The target was an antibiotic biosynthesis monooxygenase from Alphaproteobacteria (the chain shown may be a single domain of it), and the binder was a nanobody.

Target sequence: MFTRTALFEGKILEGQEDAFFSAVEERLLPIWQRLPRAQNVRLYRPVRRDADAPEIFLVLEIDYPSIEAIEEAMASPERELAKSAHEAIMSMYEGRHYHLVSRRLADARPSD
Starting nanobody sequence: EVQLVESGGGLVQAGGSLRLSCVASGITNGFEFAAWYRQPPGNERDWVATIDPYNTHYADSVKGRFTVSRDNAKNTLYLQMNSLEPEDTATYYCWDLFTKIWGQGTLVTVSS

Predicted complex (target, then binder):
Amino acid sequence: MFTRTALFEGKILEGQEDAFFSAVEERLLPIWQRLPRAQNVRLYRPVRRDADAPEIFLVLEIDYPSIEAIEEAMASPERELAKSAHEAIMSMYEGRHYHLVSRRLADARPSD
Amino acid sequence: EVQLVESGGGLVQAGGSLRLSCVASGITNGFEFAAWYRQPPGNERDWVATIDPYNTHYADSVKGRFTVSRDNAKNTLYLQMNSLEPEDTATYYCWDLFTKIWGQGTLVTVSS
């Protein structure tokens, strides 16, 4: 099990925060949840960070069964749609986004 | 049975115009998130344009010359192609996100 994580670092422009998250949920999420081979899609709006931590304002996680599945998704027409929709929201923030692909080491339940 | 059927291709002189249509049958909500692709002879399939409920986007090679649109009442996706060039010669395909179905393709030949 692998997760491709997108981290959006920087700042949402003043007065654009509600519009930005609405656009992510209305414009991008319908596409992201339909990526080929995707097994789960999670969106996070960070609410706190350590003083020295990077200023991350959005986190996207998509689970896949393999690296090959990620490569298939990245070559797909769904991915092209996602890129186009993302361009529409790029004016609402300053910064960059980048990706981390991780192998799942554990998926443990908390003890009661 | 869901089908996408392209039409409107043909032979046209450079500088001319064509309008492609793609009709969806077997569904009622086609083309909310959709795309046009093209495959030039002997080459890979290239992205041309995307449309979603909020925006349209275009490949750099077609910006200003091509316009994607849809008619929800007719369940039809369109591609208006103006100022055609020989490099636009290709088989054109429509694609729909929710069904993940491709059309059969319509050939456009632009003579110099």

All structures and binding outcomes described here were computed by a model; none was measured. Residues are numbered sequentially along each chain shown.

Trial 1 placed two substitutions in CDR2 of the starting design, the first incumbent: tyrosine in place of Asp52 and aspartate in place of Asn55. Asp52 had made only slight contact with the target's Ala85, and Asn55 only slight contact with its Arg27 and Ala88. Predicted effect of the pair on target engagement: comparable to the incumbent, which was retained. Tyr52 lay against Arg27 and Ala85, and Asp55 formed a salt bridge with Arg27. Elsewhere, the binder's Tyr54 lost its contact with Arg27 and His57 its hydrogen bond to the backbone of Ser84, so the gains may have been offset by these losses.

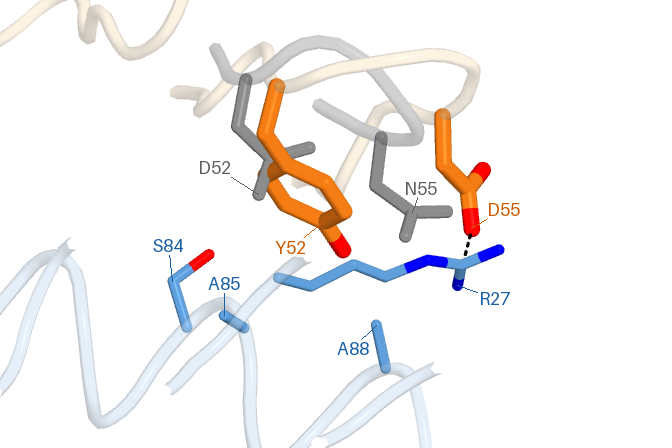
Close-up of tyrosine in place of Asp52 and aspartate in place of Asn55, with target residues Arg27, Ser84, Ala85 and Ala88; the old side chains are gray, the new ones orange and the target's residues blue. The close-ups each come from a single predicted structure, whose polar contacts are dashed; the text counts only contacts that most of the models share.

Trial 2 changed two CDR3 residues of the starting design: lysine in place of Trp95 and glutamate in place of Leu97. Trp95 had rested on the target's Pro77, Glu78 and Leu81, and Leu97 on Ile31, Arg34, Glu78 and Leu81. The predicted outcome of the double substitution for engagement of the target was a large loss, and the incumbent stood. The model gave no reliable placement for the variant, so its contacts could not be read. Two large hydrophobic side chains had been exchanged for charged ones, which probably suited the nonpolar parts of this surface poorly, but the pair did not show how much each contributed.

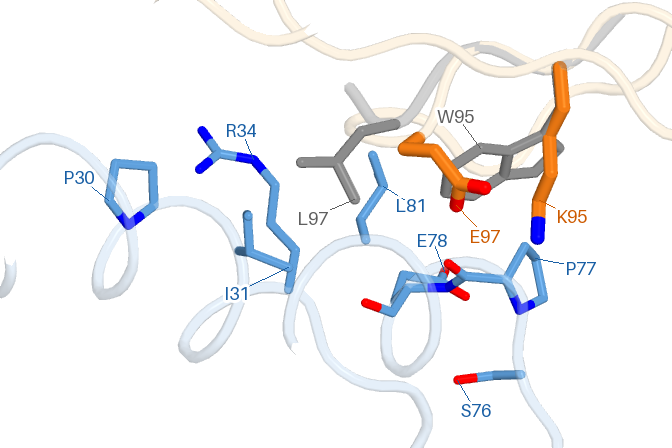
Close-up of lysine in place of Trp95 and glutamate in place of Leu97, laid onto the earlier design's pose, with target residues including Ile31, Arg34, Pro77, Glu78 and Leu81.

Trial 3 tested tyrosine in place of Phe98, a CDR3 residue whose ring had lain against the target's Arg34. On this prediction, the substitution would make binding stronger, and the variant became the incumbent. Tyr98 kept the contact with Arg34. The two side chains differ only by a hydroxyl group, so the gain may have come from added polarity beside a charged residue, although the contacts alone did not show it.

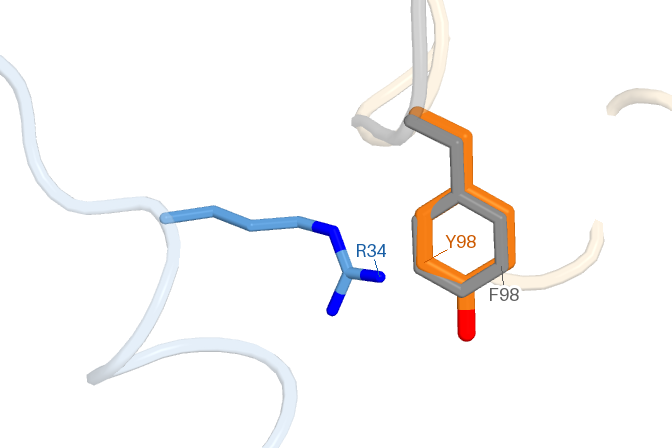
Close-up of tyrosine in place of Phe98, with target residue Arg34.

Trial 4 combined histidine in place of Tyr54, in CDR2, with serine in place of the newly introduced Tyr98. Both tyrosines had made contact with arginines of the target, Tyr54 with Arg27 and Tyr98 with Arg34. Carrying both substitutions, the binder was predicted to bind about as well as the incumbent, which was kept. His54 still touched Arg27, whereas Ser98 had no lasting contact with the target. Phe33 gained contact with Leu81 and His57 with Glu87, which may have compensated for the contact lost at position 98.

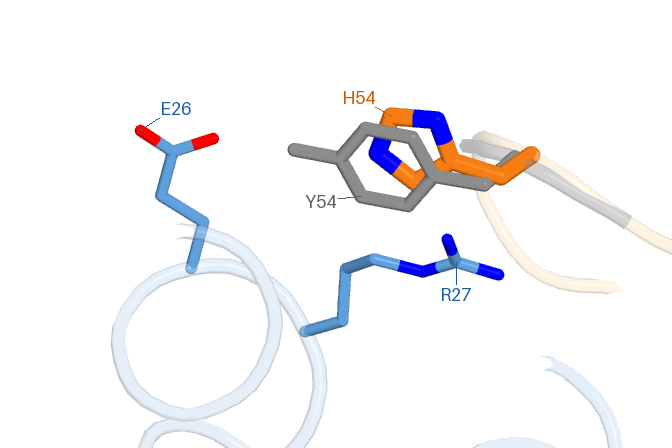
Close-up of histidine in place of Tyr54, with target residues Glu26 and Arg27.

Trial 5 introduced lysine in place of Trp95 alone. In the incumbent, this tryptophan covered the target's Pro77, Glu78 and Leu81. In a word, the predicted result was worse, and by a wide margin; the substitution was not carried forward. No trustworthy pose was obtained. Lysine could in principle have attracted Glu78, but that evidently did not make up for the lost aromatic bulk. This single substitution was thus enough to cause a large predicted loss, leaving the share of glutamate at position 97 in trial 2 unknown.

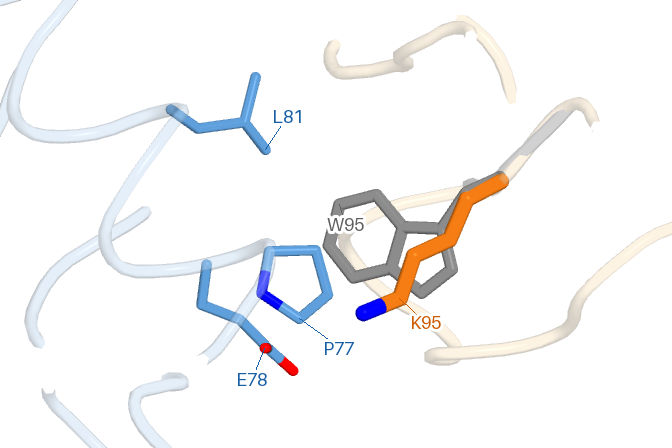
Close-up of lysine in place of Trp95, laid onto the earlier design's pose, with target residues Pro77, Glu78 and Leu81.

Trial 6 tested glutamate in place of Tyr54, which had been in contact with the target's Arg27. The substitution was predicted to weaken binding, and the incumbent was unchanged. Glu54 still contacted Arg27, its opposite in charge. That attraction was apparently insufficient, perhaps because the aromatic ring was gone and the acidic Glu26 lay nearby.

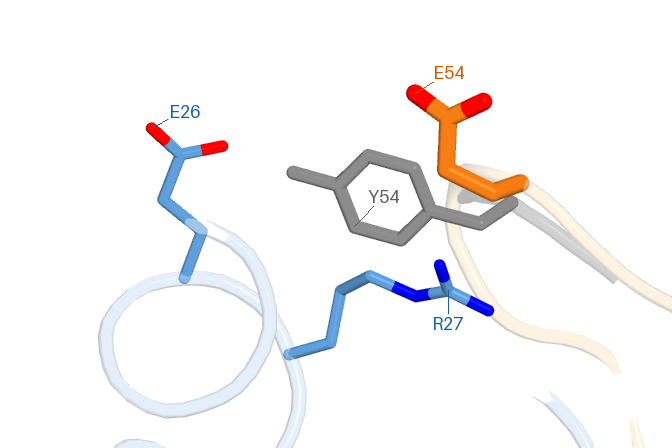
Close-up of glutamate in place of Tyr54, with target residues Glu26 and Arg27.

Trial 7 altered two neighboring CDR2 residues, with tyrosine in place of Thr50 and proline in place of Ile51. Thr50 had touched the target's Leu81 and hydrogen-bonded to Ser84; Ile51 had made only marginal contact with Leu81. Predicted effect of the pair on target engagement: greatly reduced relative to the incumbent, which remained in place. The variant had no dependable pose. Tyrosine is much larger than threonine and may not have fitted, but proline can also disturb a backbone, and the two effects were not separated.

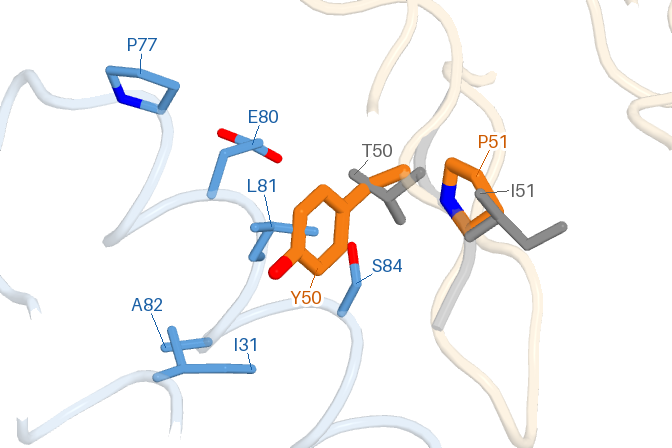
Close-up of tyrosine in place of Thr50 and proline in place of Ile51, laid onto the earlier design's pose, with target residues including Leu81 and Ser84.

Trial 8 placed isoleucine in place of Phe33, a CDR1 residue that had lain against the target's Pro30 and Ile31. The predicted outcome of this substitution for engagement of the target was a large loss, and the incumbent was kept. The new contacts could not be assigned with confidence. Isoleucine is hydrophobic too, so the missing aromatic ring is a likely reason.

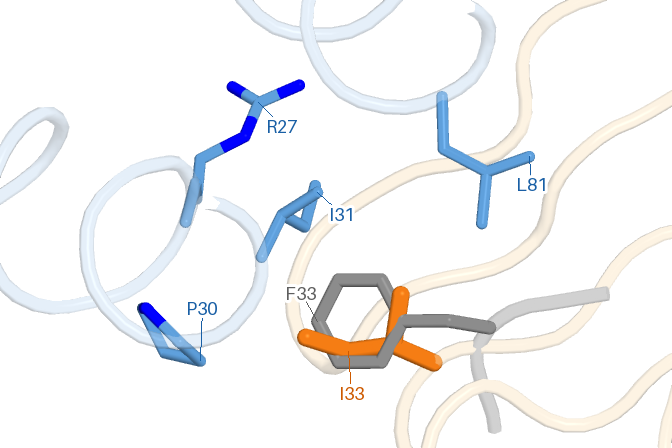
Close-up of isoleucine in place of Phe33, with target residues Arg27, Pro30, Ile31 and Leu81.

Trial 9 tested leucine in place of Phe33, with the same Pro30 and Ile31 contacts at stake. On this prediction, the substitution would make binding much weaker, and it was set aside. Again the model settled on no reliable pose. Leucine, like isoleucine, is nonpolar but has no ring, so hydrophobicity alone seemed not to be enough here.

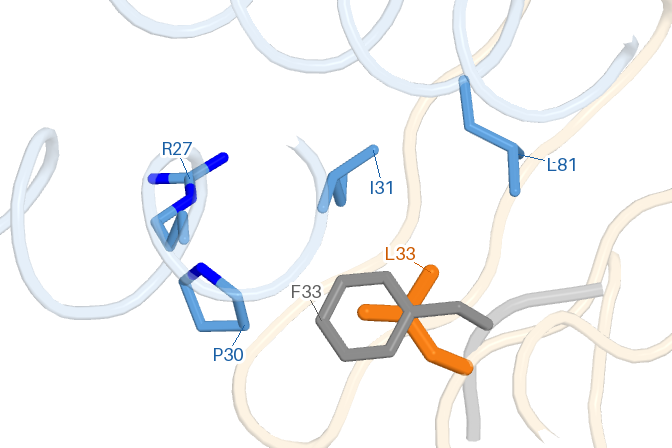
Close-up of leucine in place of Phe33, with target residues Arg27, Pro30, Ile31 and Leu81.

Trial 10 paired glutamine in place of Glu32, in CDR1, with tryptophan in place of Tyr54. Glu32 had made no lasting contact with the target, while Tyr54 had touched Arg27. Carrying both substitutions, the binder was predicted to bind better than the incumbent, and it took over that role. Trp54 contacted both Glu26 and Arg27; Gln32 remained without a partner. The broader aromatic surface of tryptophan may have helped, but the contribution of glutamine was not isolated.

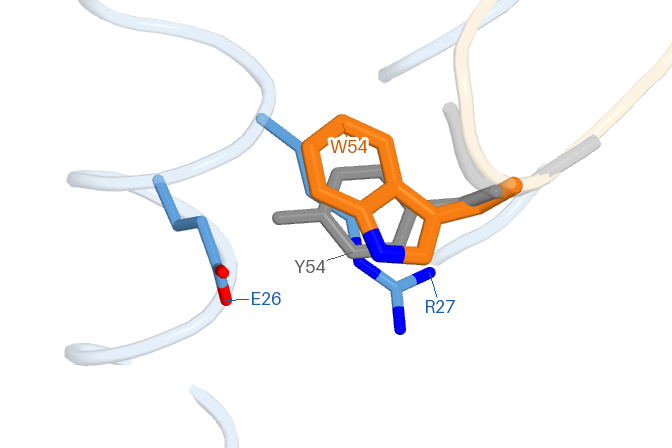
Close-up of tryptophan in place of Tyr54, with target residues Glu26 and Arg27.

Trial 11 tested leucine in place of Lys100. This CDR3 lysine had hydrogen-bonded to the backbone of the target's Arg34, lain against that residue and formed a salt bridge with Glu78. In a word, the predicted result was worse, again by a large margin, and the incumbent held. No confident placement emerged. Leucine carries no charge and cannot form a salt bridge, which probably explains much of the loss.

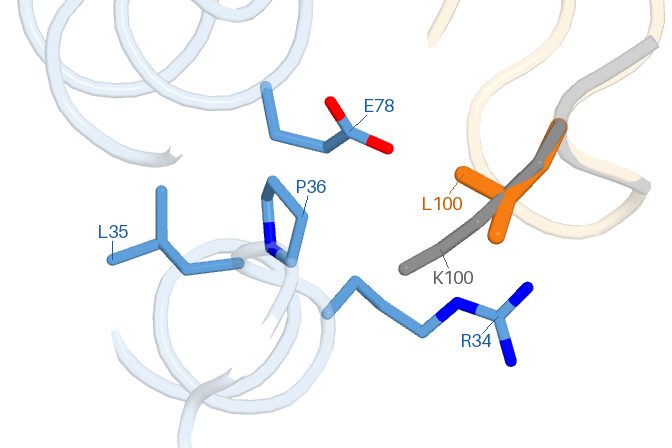
Close-up of leucine in place of Lys100, with target residues Arg34, Leu35, Pro36 and Glu78.

Trial 12 joined proline in place of Thr50 with isoleucine in place of Leu97. Thr50 had contacted the target's Glu80 and Leu81 and hydrogen-bonded to Ser84; Leu97 had touched Ile31, Arg34, Glu78 and Leu81. The pair was predicted to weaken binding severely, and neither substitution was kept. Ile97 retained all four contacts, and Trp47 gained a hydrogen bond to Glu80. Pro50 touched only Ser84, and its side chain cannot hydrogen-bond, a plausible source of the loss, though the two substitutions were not tested apart.

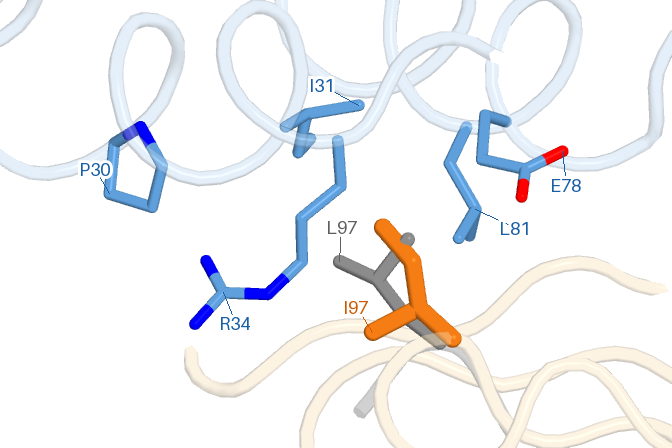
Close-up of isoleucine in place of Leu97, with target residues Pro30, Ile31, Arg34, Glu78 and Leu81.

Trial 13 put alanine in place of Gly30, a CDR1 residue with no lasting contact with the target. Predicted effect of the substitution on target engagement: comparable to the incumbent, which was retained. Ala30 likewise touched nothing on the target, consistent with a small change made away from the interface.

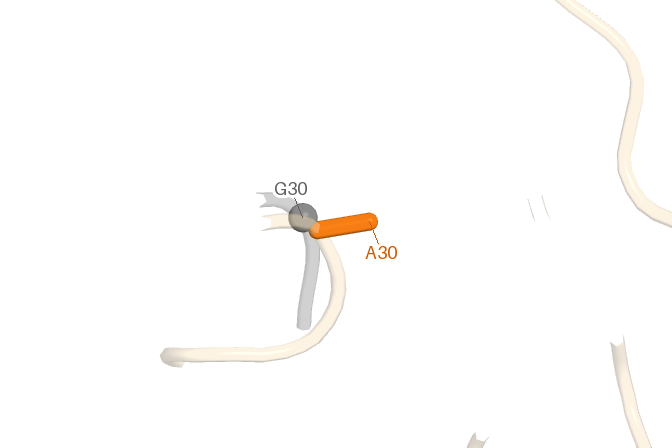
Close-up of alanine in place of Gly30, with no target residue near enough to be drawn.

Trial 14 combined leucine in place of Asp52 with tyrosine in place of Leu97. Asp52 had only grazed the target's Ala85, whereas Leu97 had contacted Ile31, Arg34, Glu78 and Leu81. The predicted outcome of the pair for engagement of the target was a large loss, and the incumbent stayed. The model offered no reliable pose. Tyrosine is bulkier and more polar than leucine and may have suited the site poorly, but this pair could not settle the matter.

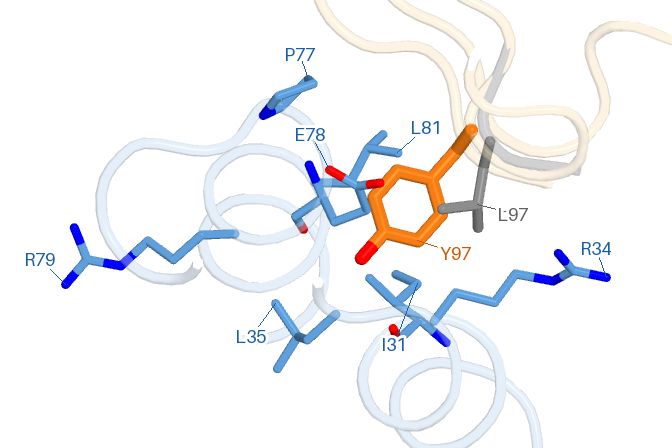
Close-up of tyrosine in place of Leu97, laid onto the earlier design's pose, with target residues including Ile31, Arg34, Glu78 and Leu81.

Trial 15 set glutamine in place of Thr50 and leucine in place of Tyr98. Thr50 had contacted the target's Glu80 and Leu81 and hydrogen-bonded to Ser84, and Tyr98 had lain against Arg34. On this prediction, the two substitutions would make binding weaker, and they were dropped. Gln50 hydrogen-bonded to Ser84 and to the backbone of Glu80 and still touched Leu81. The backbones of Leu97 and Leu98 each hydrogen-bonded to Arg34, while Asn55 lost contact with Ala88. The added hydrogen bonds did not bring a predicted gain; the lost aromatic ring at position 98 may have mattered, but the pair left this open.

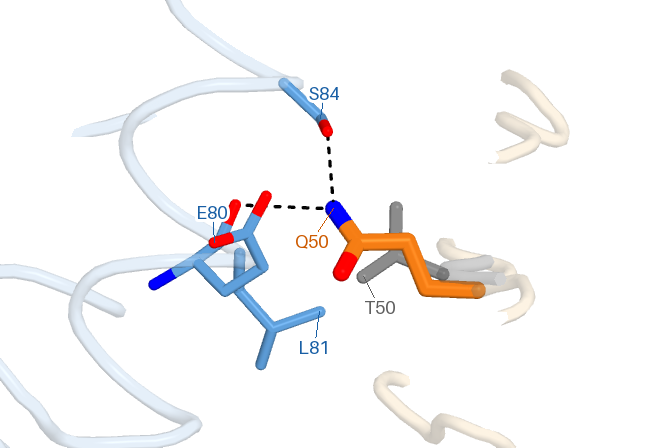
Close-up of glutamine in place of Thr50, with target residues Glu80, Leu81 and Ser84.

Trial 16 tested tyrosine in place of Leu97 by itself, against the same contacts with Ile31, Arg34, Glu78 and Leu81. Carrying this substitution, the binder was predicted to bind far worse than the incumbent, which was retained. Once more there was no dependable pose. Tyrosine alone was therefore sufficient for a large predicted loss, probably through its size or its polar hydroxyl, and the role of leucine at position 52 in trial 14 stayed unresolved.

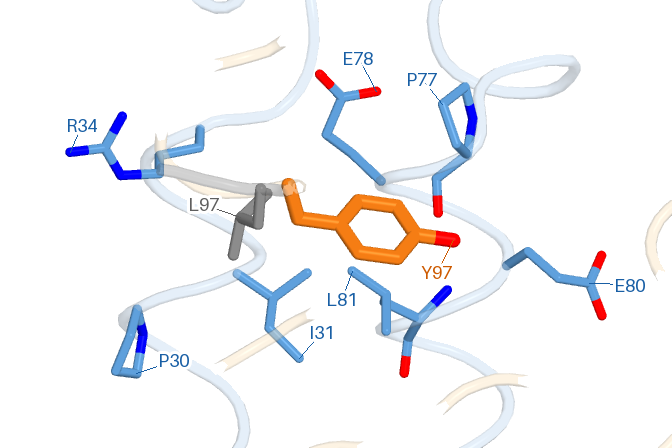
Close-up of tyrosine in place of Leu97, laid onto the earlier design's pose, with target residues including Ile31, Arg34, Glu78 and Leu81.

Trial 17 placed glycine in place of His57, at the end of CDR2. The histidine had touched the target's Ser84 and Glu87 and hydrogen-bonded to Glu87. In a word, the predicted result was better, and the variant became the incumbent. Gly57 made only faint contact with Ser84, while Lys100 gained contact with Glu78. Removing a bulky side chain may have relieved crowding, but the contacts did not clearly explain why losing a hydrogen bond should help.

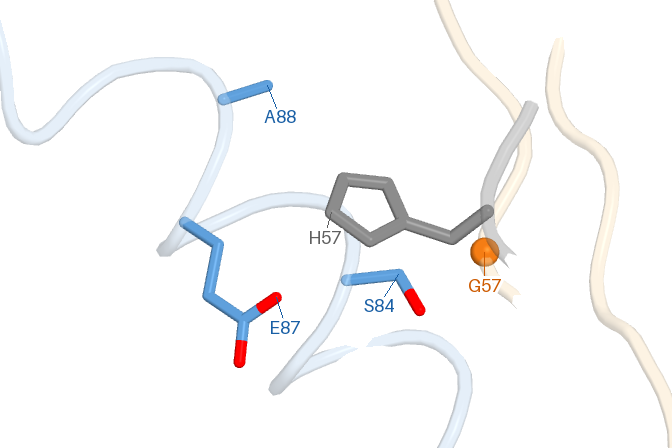
Close-up of glycine in place of His57, with target residues Ser84, Glu87 and Ala88.

Trial 18 tested alanine in place of Thr50, which had contacted the target's Glu80 and Leu81 and hydrogen-bonded to Ser84. The substitution was predicted to weaken binding greatly, and the incumbent was kept. The binder shifted on the target: Ala50 touched Pro77 and Leu81, Trp47 moved to Ser76 and the backbone of Ala75, and Tyr37 lost Pro77. Alanine has no hydroxyl, so the missing hydrogen bond to Ser84 probably contributed.

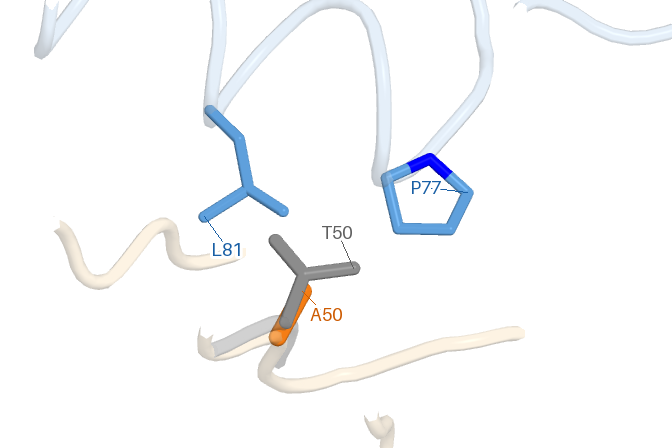
Close-up of alanine in place of Thr50, with the old binder laid onto the new pose and target residues Pro77 and Leu81.

The best design overall was therefore the variant from trial 17. It carried tyrosine at position 98, glutamine at 32, tryptophan at 54 and glycine at 57, and was predicted to bind far better than the starting design, with a confidently modeled interface.

Best nanobody sequence: EVQLVESGGGLVQAGGSLRLSCVASGITNGFQFAAWYRQPPGNERDWVATIDPWNTGYADSVKGRFTVSRDNAKNTLYLQMNSLEPEDTATYYCWDLYTKIWGQGTLVTVSS

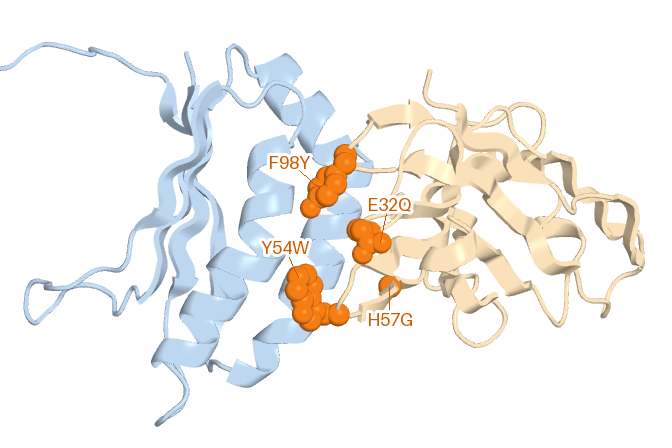
The whole final complex, with the target in pale blue, the binder in pale orange and the side chains that differ from the start as orange spheres.

Taken together, the predictions favored a binder that met this largely helical surface with hydrophobic and aromatic side chains, supported by a few well-placed polar contacts. At binder position 95, they favored tryptophan over the target's Pro77, Glu78 and Leu81, and lysine was heavily disfavored. At position 97, they favored leucine against Ile31, Arg34, Glu78 and Leu81; tyrosine alone was costly, while isoleucine and glutamate were tested only alongside other changes. Position 33 called for phenylalanine near Ile31 and Leu81, since neither leucine nor isoleucine could replace it.

Two polar positions also appeared important. Lysine at position 100 paired with the target's Glu78 and reached the backbone of Arg34, and uncharged leucine was a poor substitute. Threonine at position 50, small and able to hydrogen-bond to Ser84, was best left alone: alanine was costly by itself, and every pair that replaced this threonine also lost ground.

At position 54, beside Glu26 and Arg27, the predictions favored a broad aromatic side chain, most likely tryptophan, over glutamate, though tryptophan was tested only together with glutamine at position 32. Tyrosine was preferred to phenylalanine at position 98, near Arg34, but serine was tolerated in combination with another change, so that preference is less firm. Glycine was favored over histidine at position 57, for reasons the contacts left unclear. A new salt bridge or hydrogen bond was no guarantee of a predicted gain, least of all when other contacts were given up for it.